Researcher: Our target is an L,D-transpeptidase family protein from Corynebacterium. The site is a largely hydrophobic helical surface with neighbouring loops, and the binder is a nanobody, numbered sequentially rather than by an antibody scheme.

Target sequence: MIQRHLEGVPVPFPRNVEIHDRVGATGPTTEADVIETVNAALHEWNLTPDGRLVHNPCPPHARACVDVDNRLAWLQEDGRITAGPVPTTTGMPGYETPRGEFTVQRKVRDEISYVFDNEPMPFSVYFTTTGVAFHEGDLTQDSHGCIHLSHQDAVHFFDVLEPNDIVVTI

Starting nanobody: EVQLQESGGGLVQAGGSLRLSCAASGSISSSDVMGWYRQAPGKQREVVAVILFINITLYVDSVKGRFTISRDNAKNTVYLQMNSLKPEDTAVYYCNVLSLTEENKFEWGKGTLVTVSS

Co-folded model of the target and the binder:
Amino acid sequence: MIQRHLEGVPVPFPRNVEIHDRVGATGPTTEADVIETVNAALHEWNLTPDGRLVHNPCPPHARACVDVDNRLAWLQEDGRITAGPVPTTTGMPGYETPRGEFTVQRKVRDEISYVFDNEPMPFSVYFTTTGVAFHEGDLTQDSHGCIHLSHQDAVHFFDVLEPNDIVVTI
Amino acid sequence: EVQLQESGGGLVQAGGSLRLSCAASGSISSSDVMGWYRQAPGKQREVVAVILFINITLYVDSVKGRFTISRDNAKNTVYLQMNSLKPEDTAVYYCNVLSLTEENKFEWGKGTLVTVSS
């Protein structure tokens, strides 16, 4: 079996991908109430107190992870989340983002895609030998295989990722 | 050992705004929870807002919609943007760090005074 049903399969984050203010925090009046409320929030987000995912499909040696189907990316160190999850878009039908384990190849701050209409690819971090990269791009449109990030997230991924870091797309 | 440096307090008229900052240094983990508390004269210290390492935020009801907590993980700094200030917001505001992995240890700043005049 090379594909699983979505129902009943553990996912890294809840399907609601947006970070939310917790409405109804009862104004904890004690330090114990704050601890309880924080732990409840961590549980809701499938996180441990030390910042790990309860069910992390991304191996601990990966520095960056992409959940293609849920359109999320994050950074981690030894399995601990250090940034994200953040929204992404990935390859459109016919230009699917490859899934697997990859290694950051090179970084180009002011890249242009000569293959695809001289498309600007600011803050490109290439992780395949075939030209797939993280870069700043339009989050309302699928790509030709690259991982689109917002400006802020693209800058952050560019600053953190270095050649030979492991990228895993799931 | 964590050191916390608050700034941004002061005197402001009702309806005004202030932005508090707190830089954390020392043995701080990216998974630590940062927060703002306040203590008005003659009252117990109360939580205002906390923020988790992935920007999950929690607010006391009295400040929702007026105050915003945020953090800059690269600088280990937490902020509290306080808008539509009321005289009842007058208090000493304390920054803290909560380490869930060190038996729920709180580390506190020295506080910064916010005075809201009518």
């Amino acid at each position: 079996m090379i594909q699983r049903h979505l129902e009943g399969v553990p996912v890294p984050f809840p399907r609601n991908v947006e970070i939310h203010d917790r409405v109804g925090a009862t104004g904890p009046t004690t330090e114990a109430d704050v601890i309880e409320t924080v732990n409840a929030a961590l549980h809701e987000w499938n996180l441990t107190p030390d910042g790990r995912l309860v069910h992390n499909p991304c191996p601990p040696h990966a520095r960056a992870c992409v959940d293609v189907d849920n359109r999320l990316a994050w950074l981690q160190e030894d399995g601990r989340i250090t940034a994200g999850p953040v929204p992404t878009t990935t390859g459109m039908p016919g230009y699917e983002t490859p899934r697997g384990e990859f290694t950051v190849q090179r970084k180009v701050r002011d890249e242009i895609s000569y293959v695809f209409d001289n498309e600007p690819m600011p803050f490109s971090v290439y992780f395949t030998t075939t030209g797939v990269a993280f870069h700043e791009g339009d989050l309302t449109q699928d790509s030709h295989g690259c991982i689109h990030l917002s400006h802020q997230d693209a800058v952050h991924f560019f600053d953190v990722l270095e050649p030979n870091d492991i990228v895993v797309t799931i | 050992e964590v050191q916390l440096q608050e700034s941004g307090g002061g005197l402001v008229q009702a309806g005004g705004s202030l932005r508090l900052s707190c830089a954390a240094s020392g043995s701080i983990s990216s998974s630590d929870v940062m927060g703002w508390y306040r203590q008005a004269p003659g009252k117990q210290r109360e939580v205002v807002a906390v923020i988790l390492f992935i920007n999950i935020t929690l607010y006391v009801d009295s400040v929702k919609g007026r105050f915003t907590i945020s953090r800059d993980n690269a600088k280990n700094t937490v902020y509290l943007q306080m808008n539509s200030l009321k005289p009842e917001d007058t208090a000493v505001y304390y920054c803290n760090v909560l380490s869930l992995t060190e038996e729920n240890k709180f580390e506190w700043g020295k506080g910064t005074l916010v005075t809201v005049s009518s």

Modeller: All structures and outcomes here are computed, not measured. In the starting model, the nanobody's CDR2 lies against target Val38, Leu42, Trp45 and Leu47, while CDR3 reaches target Ile35, Pro49 and Asp50. Each mutant is built on and compared with the baseline, the best design so far.

Researcher: Would changing isoleucine 54 to leucine in CDR2 and asparagine 104 to methionine in CDR3 improve our hit?

Modeller: No, a setback is predicted. The pose shifts, and residue 54 trades target Leu47 and Ile81 for Pro87. Met104 only grazes target Ile35, which asparagine rests against. Either loss of packing could be responsible.

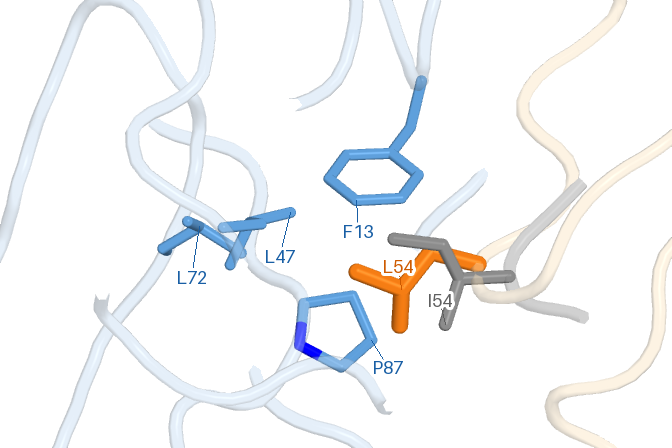
Isoleucine 54 to leucine near target Leu47 and Pro87, with the old side chain gray, the new one orange and target residues blue. Throughout, dashed lines are the polar contacts of just the one model drawn; the description keeps to bonds found in a majority of the models.

Researcher: How does a CDR2 mutant with asparagine 55 to threonine and tyrosine 59 to glutamine bind?

Modeller: More weakly than the baseline, by prediction. Neither original residue has a steady contact. In a shifted pose, Thr55 brushes target Phe13 and Pro14, and Gln59 forms a backbone hydrogen bond with target Ile19. Binder Thr101 loses target Pro49, but the contacts don't clearly explain the decline.

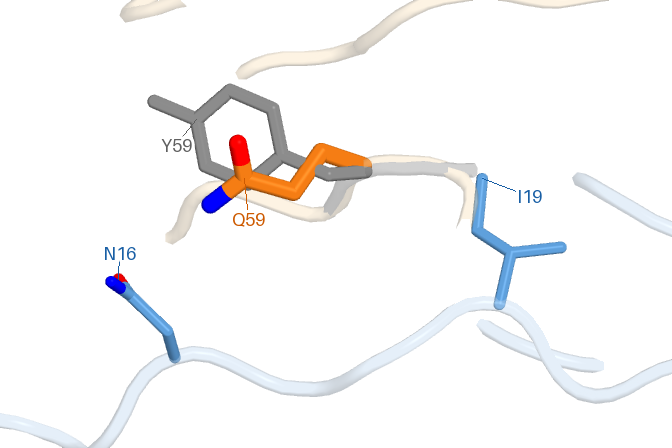
Tyrosine 59 to glutamine beside target Asn16 and Ile19.

Researcher: Would serine 31 to glutamine in CDR1, with leucine 58 to glutamine in CDR2, destabilise the complex?

Modeller: Yes, that is the prediction. In the baseline, Ser31 meets target Asp50 and Leu58 covers target Thr37 and Val38. The mutant can't be placed reliably, though a polar amide may be a poor replacement for leucine on that helix.

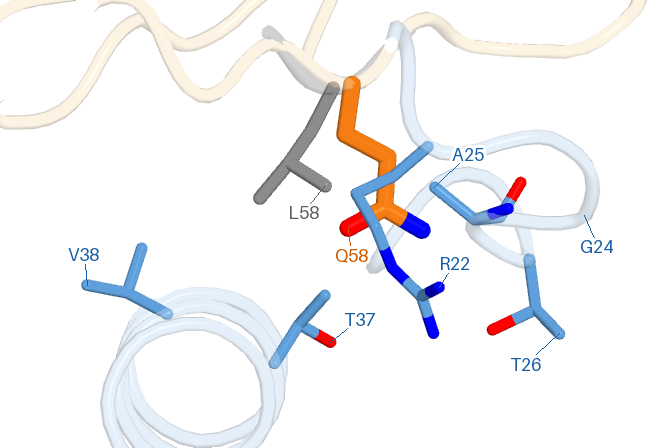
Leucine 58 to glutamine, overlaid on the baseline pose near target Thr37 and Val38.

Researcher: Would we gain from threonine 57 to leucine in CDR2 and leucine 100 to glycine in CDR3?

Modeller: No, a large setback is predicted, and the pose is uncertain. Thr57 only skims target Arg22, whereas Leu100 nestles against target Val38 and Pro49. Glycine has no side chain to fill that space, a plausible cause that this pair doesn't isolate.

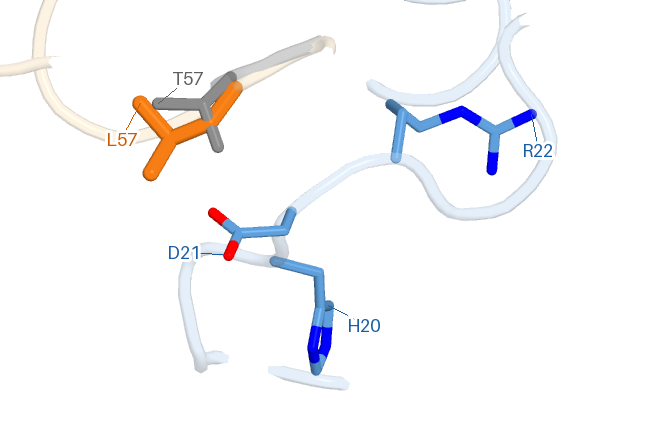
Threonine 57 to leucine, overlaid on the baseline pose near target His20, Asp21 and Arg22.

Researcher: Describe binding with phenylalanine 53 to proline and isoleucine 54 to phenylalanine, both in CDR2.

Modeller: It is predicted to be much weaker. The original pair covers target Leu42, Leu47, Gly51 and Ile81, and the mutant has no dependable pose to compare. Proline restricts the backbone and might distort the loop.

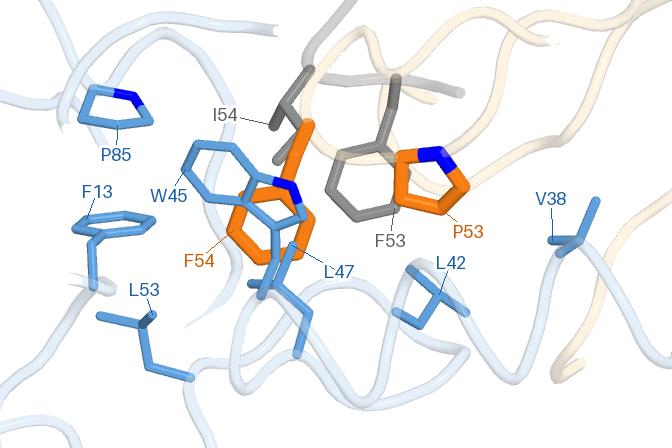
Phenylalanine 53 to proline and isoleucine 54 to phenylalanine, overlaid on the baseline pose near target Leu42, Trp45 and Leu47.

Researcher: Would you expect threonine 57 to isoleucine and tyrosine 59 to alanine to destabilise the complex?

Modeller: Yes, it is likely destabilised. Both positions go from little contact to backbone hydrogen bonds, with target Val17 and Ile19 respectively, as the binder shifts. Those apparent gains leave the result unexplained.

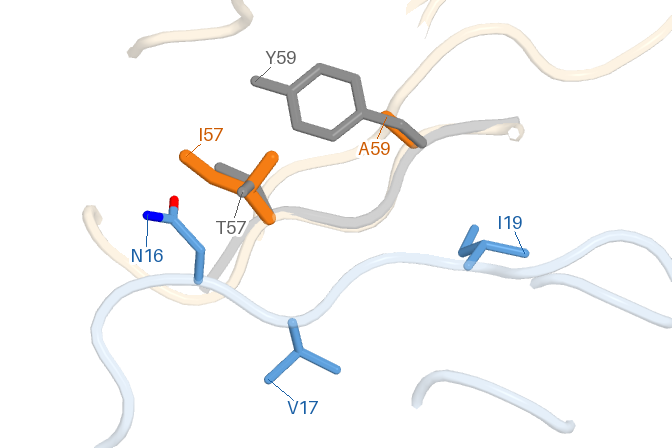
Threonine 57 to isoleucine and tyrosine 59 to alanine beside target Val17 and Ile19.

Researcher: Would phenylalanine 53 to isoleucine, with threonine 101 to leucine in CDR3, improve on the baseline?

Modeller: Yes, a large improvement is predicted. Ile53 keeps target Gly51 but gives up Leu42 and Leu47. Leu101 meets target Pro49 and Asp50 as threonine does, perhaps with a better hydrophobic fit to the proline ring. Binder Ile54 also gains a backbone hydrogen bond to target Arg22. Neither substitution can take sole credit, and both enter the new baseline.

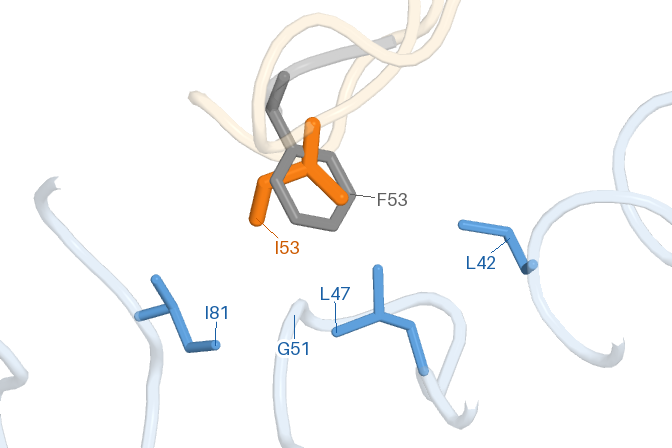
Phenylalanine 53 to isoleucine near target Leu42, Leu47 and Gly51.

Researcher: How does binding compare after isoleucine 53 to methionine and isoleucine 54 to histidine?

Modeller: It is computed to be much weaker. Met53 adds target Leu42, but in the shifted pose residue 54 loses target Phe13, Trp45, Ile81 and the Arg22 bond. Histidine lies against target Leu47, Leu72 and Pro85, surroundings that may be too nonpolar for it.

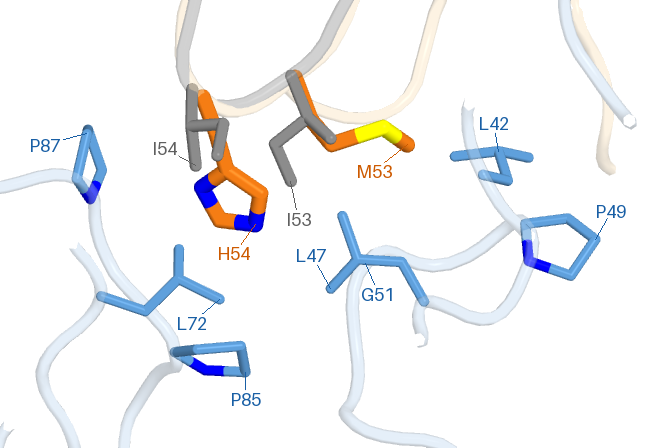
Isoleucine 53 to methionine and isoleucine 54 to histidine among target Leu42, Leu47, Leu72 and Pro85.

Researcher: Would serine 31 to isoleucine, with isoleucine 56 to histidine in CDR2, destabilise the complex?

Modeller: Yes, severely, by prediction. Ser31 sits against target Asp50, and Ile56 against target Trp45. A greasy group beside the carboxylate or poorer packing on the tryptophan could hurt, but without a trustworthy pose both are conjecture.

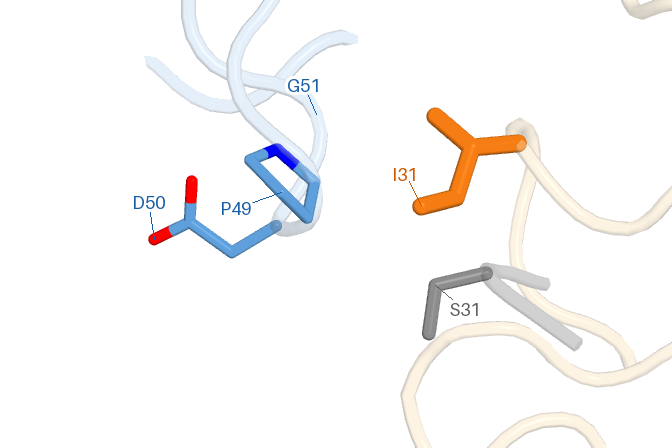
Serine 31 to isoleucine beside target Pro49, Asp50 and Gly51.

Researcher: Would a mutant with serine 31 to proline and leucine 58 to glutamine be a better hit?

Modeller: No, a major setback is predicted, again with no reliable placement. Proline could disturb CDR1 beside target Asp50, while glutamine replaces a leucine touching target Pro28, Val38 and Ala41. Both mutants with Gln58 fare poorly, but both also alter Ser31, so the blame can't be assigned.

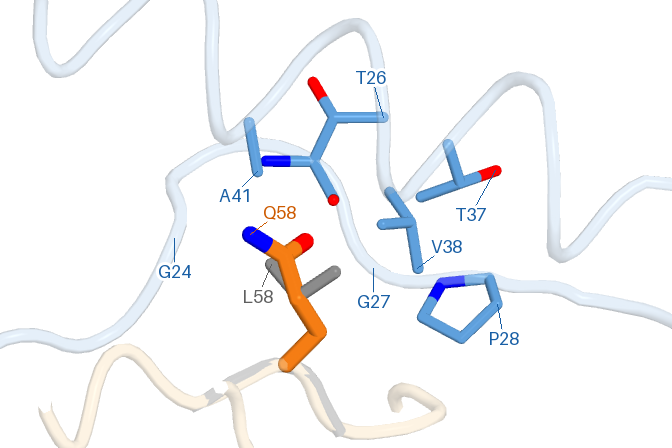
Leucine 58 to glutamine, overlaid on the baseline pose near target Pro28, Val38 and Ala41.

Researcher: Describe binding with isoleucine 53 to proline and leucine 101 to valine.

Modeller: Far weaker binding is expected. The nanobody takes a different pose, where Pro53 only brushes target Gly51 and its neighbours, and the shorter Val101 hardly reaches target Pro49. Both baseline residues sit snugly on that loop, so losing hold of it may be the cost.

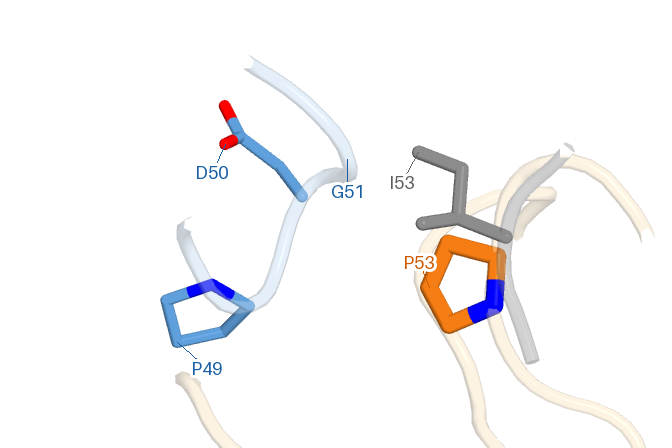
Isoleucine 53 to proline beside target Pro49, Asp50 and Gly51.

Researcher: Would isoleucine 54 to phenylalanine and isoleucine 56 to arginine destabilise the complex?

Modeller: No, it is likely stabilised, and this mutant becomes the baseline. As the pose shifts, residue 54 keeps target Leu47 and exchanges its other contacts, including the Arg22 bond, for target Leu72 and Pro87. Arg56 retains target Trp45, adds Phe13 and hydrogen-bonds to the backbone of target Asn70 and Arg71. Arginine's long stem can pack while its tip donates hydrogen bonds, which may complement the aromatic ring's fit. The earlier loss with Phe54 may therefore reflect its partner, Pro53.

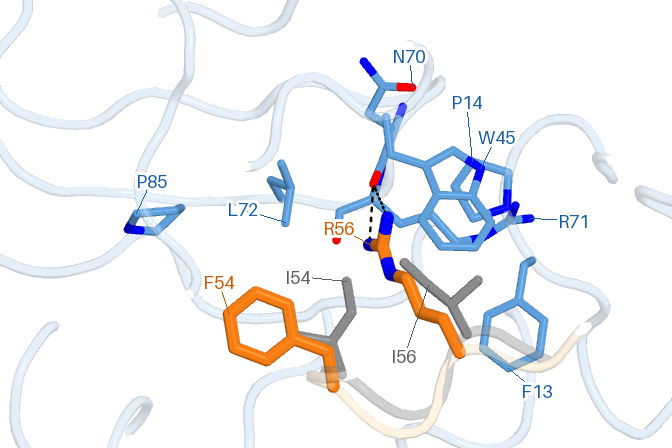
Isoleucine 54 to phenylalanine and isoleucine 56 to arginine among target Phe13, Trp45, Asn70, Arg71 and Leu72.

Researcher: Would valine 50 to isoleucine and phenylalanine 54 to tyrosine, both in CDR2, improve our hit?

Modeller: No, a setback is predicted. Ile50 presses closer to target Val34 and Val38, and Tyr54 keeps the ring's contacts while bonding to the backbone of target Gly51 and Pro85. However, Arg56 loses its bond to target Arg71, and binder Asn104 and Phe106 leave target Ile35. Those losses may outweigh the local gains.

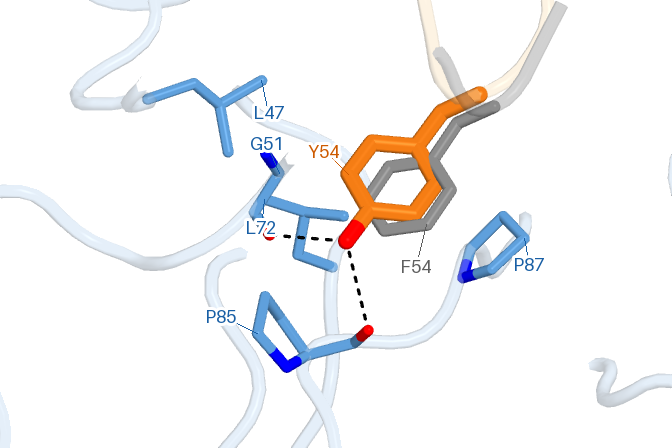
Phenylalanine 54 to tyrosine among target Leu47, Gly51, Leu72 and Pro85.

Researcher: How does a mutant with valine 33 to methionine in CDR1 and phenylalanine 54 to leucine bind?

Modeller: Much more weakly, as modelled. Met33 extends from target Val38 to Leu42 and Pro49, while Leu54 trades target Leu72 and Pro87 for Ile81. The binder shifts and Arg56 loses its bonds to the target backbone. Either added bulk at 33 or the missing ring could be the trigger.

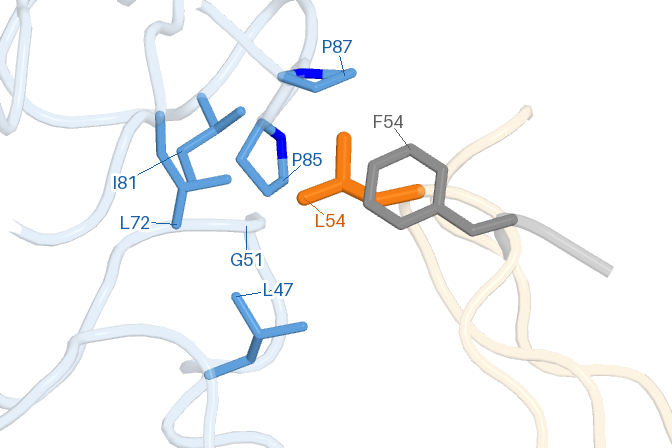
Phenylalanine 54 to leucine among target Leu47, Leu72, Ile81 and Pro87.

Researcher: Would tyrosine 59 to arginine, with phenylalanine 106 to tyrosine in CDR3, destabilise the complex?

Modeller: No, predicted stability stays about the same, and the baseline is kept. Residue 59 only grazes target Glu18 and Ile19 either way. Tyr106 loses phenylalanine's contacts with target Glu31 and Ile35, suggesting that they contribute little or are compensated.

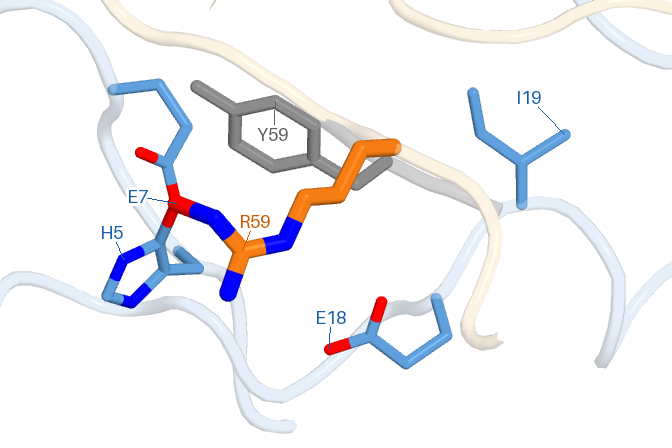
Tyrosine 59 to arginine near target Glu18 and Ile19.

Researcher: Which design is best overall?

Modeller: The one carrying Ile53, Phe54, Arg56 and Leu101. It has a confidently modelled interface and is predicted to bind far better than the start.

Final nanobody: EVQLQESGGGLVQAGGSLRLSCAASGSISSSDVMGWYRQAPGKQREVVAVILIFNRTLYVDSVKGRFTISRDNAKNTVYLQMNSLKPEDTAVYYCNVLSLLEENKFEWGKGTLVTVSS

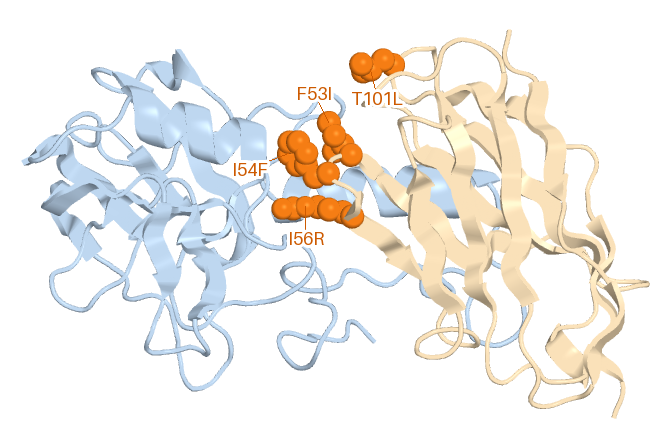
The final complex, with the target pale blue, the binder pale orange and side chains that differ from the start as orange spheres.

Researcher: What does this target want from a binder?

Modeller: The predictions favour hydrophobic coverage with polar contacts at its edges. In CDR2, that means phenylalanine at 54 against target Leu47, Leu72 and Pro87, and arginine at 56 reaching across target Trp45 to the backbone of Asn70 and Arg71. Binder Leu52, Leu58 and Leu100 cover the helix around target Val38. Branched hydrophobic side chains, Ile53 and Leu101, join the small Ser31 on the target's Pro49–Asp50 loop.

Because substitutions come in pairs, the cautions are tentative. The predictions argue against proline at 53, glycine at 100, glutamine at 58, histidine at 54 or 56, and replacing Ser31. They favour preserving the fit of Phe54 and Arg56 together over extra contacts that disturb it.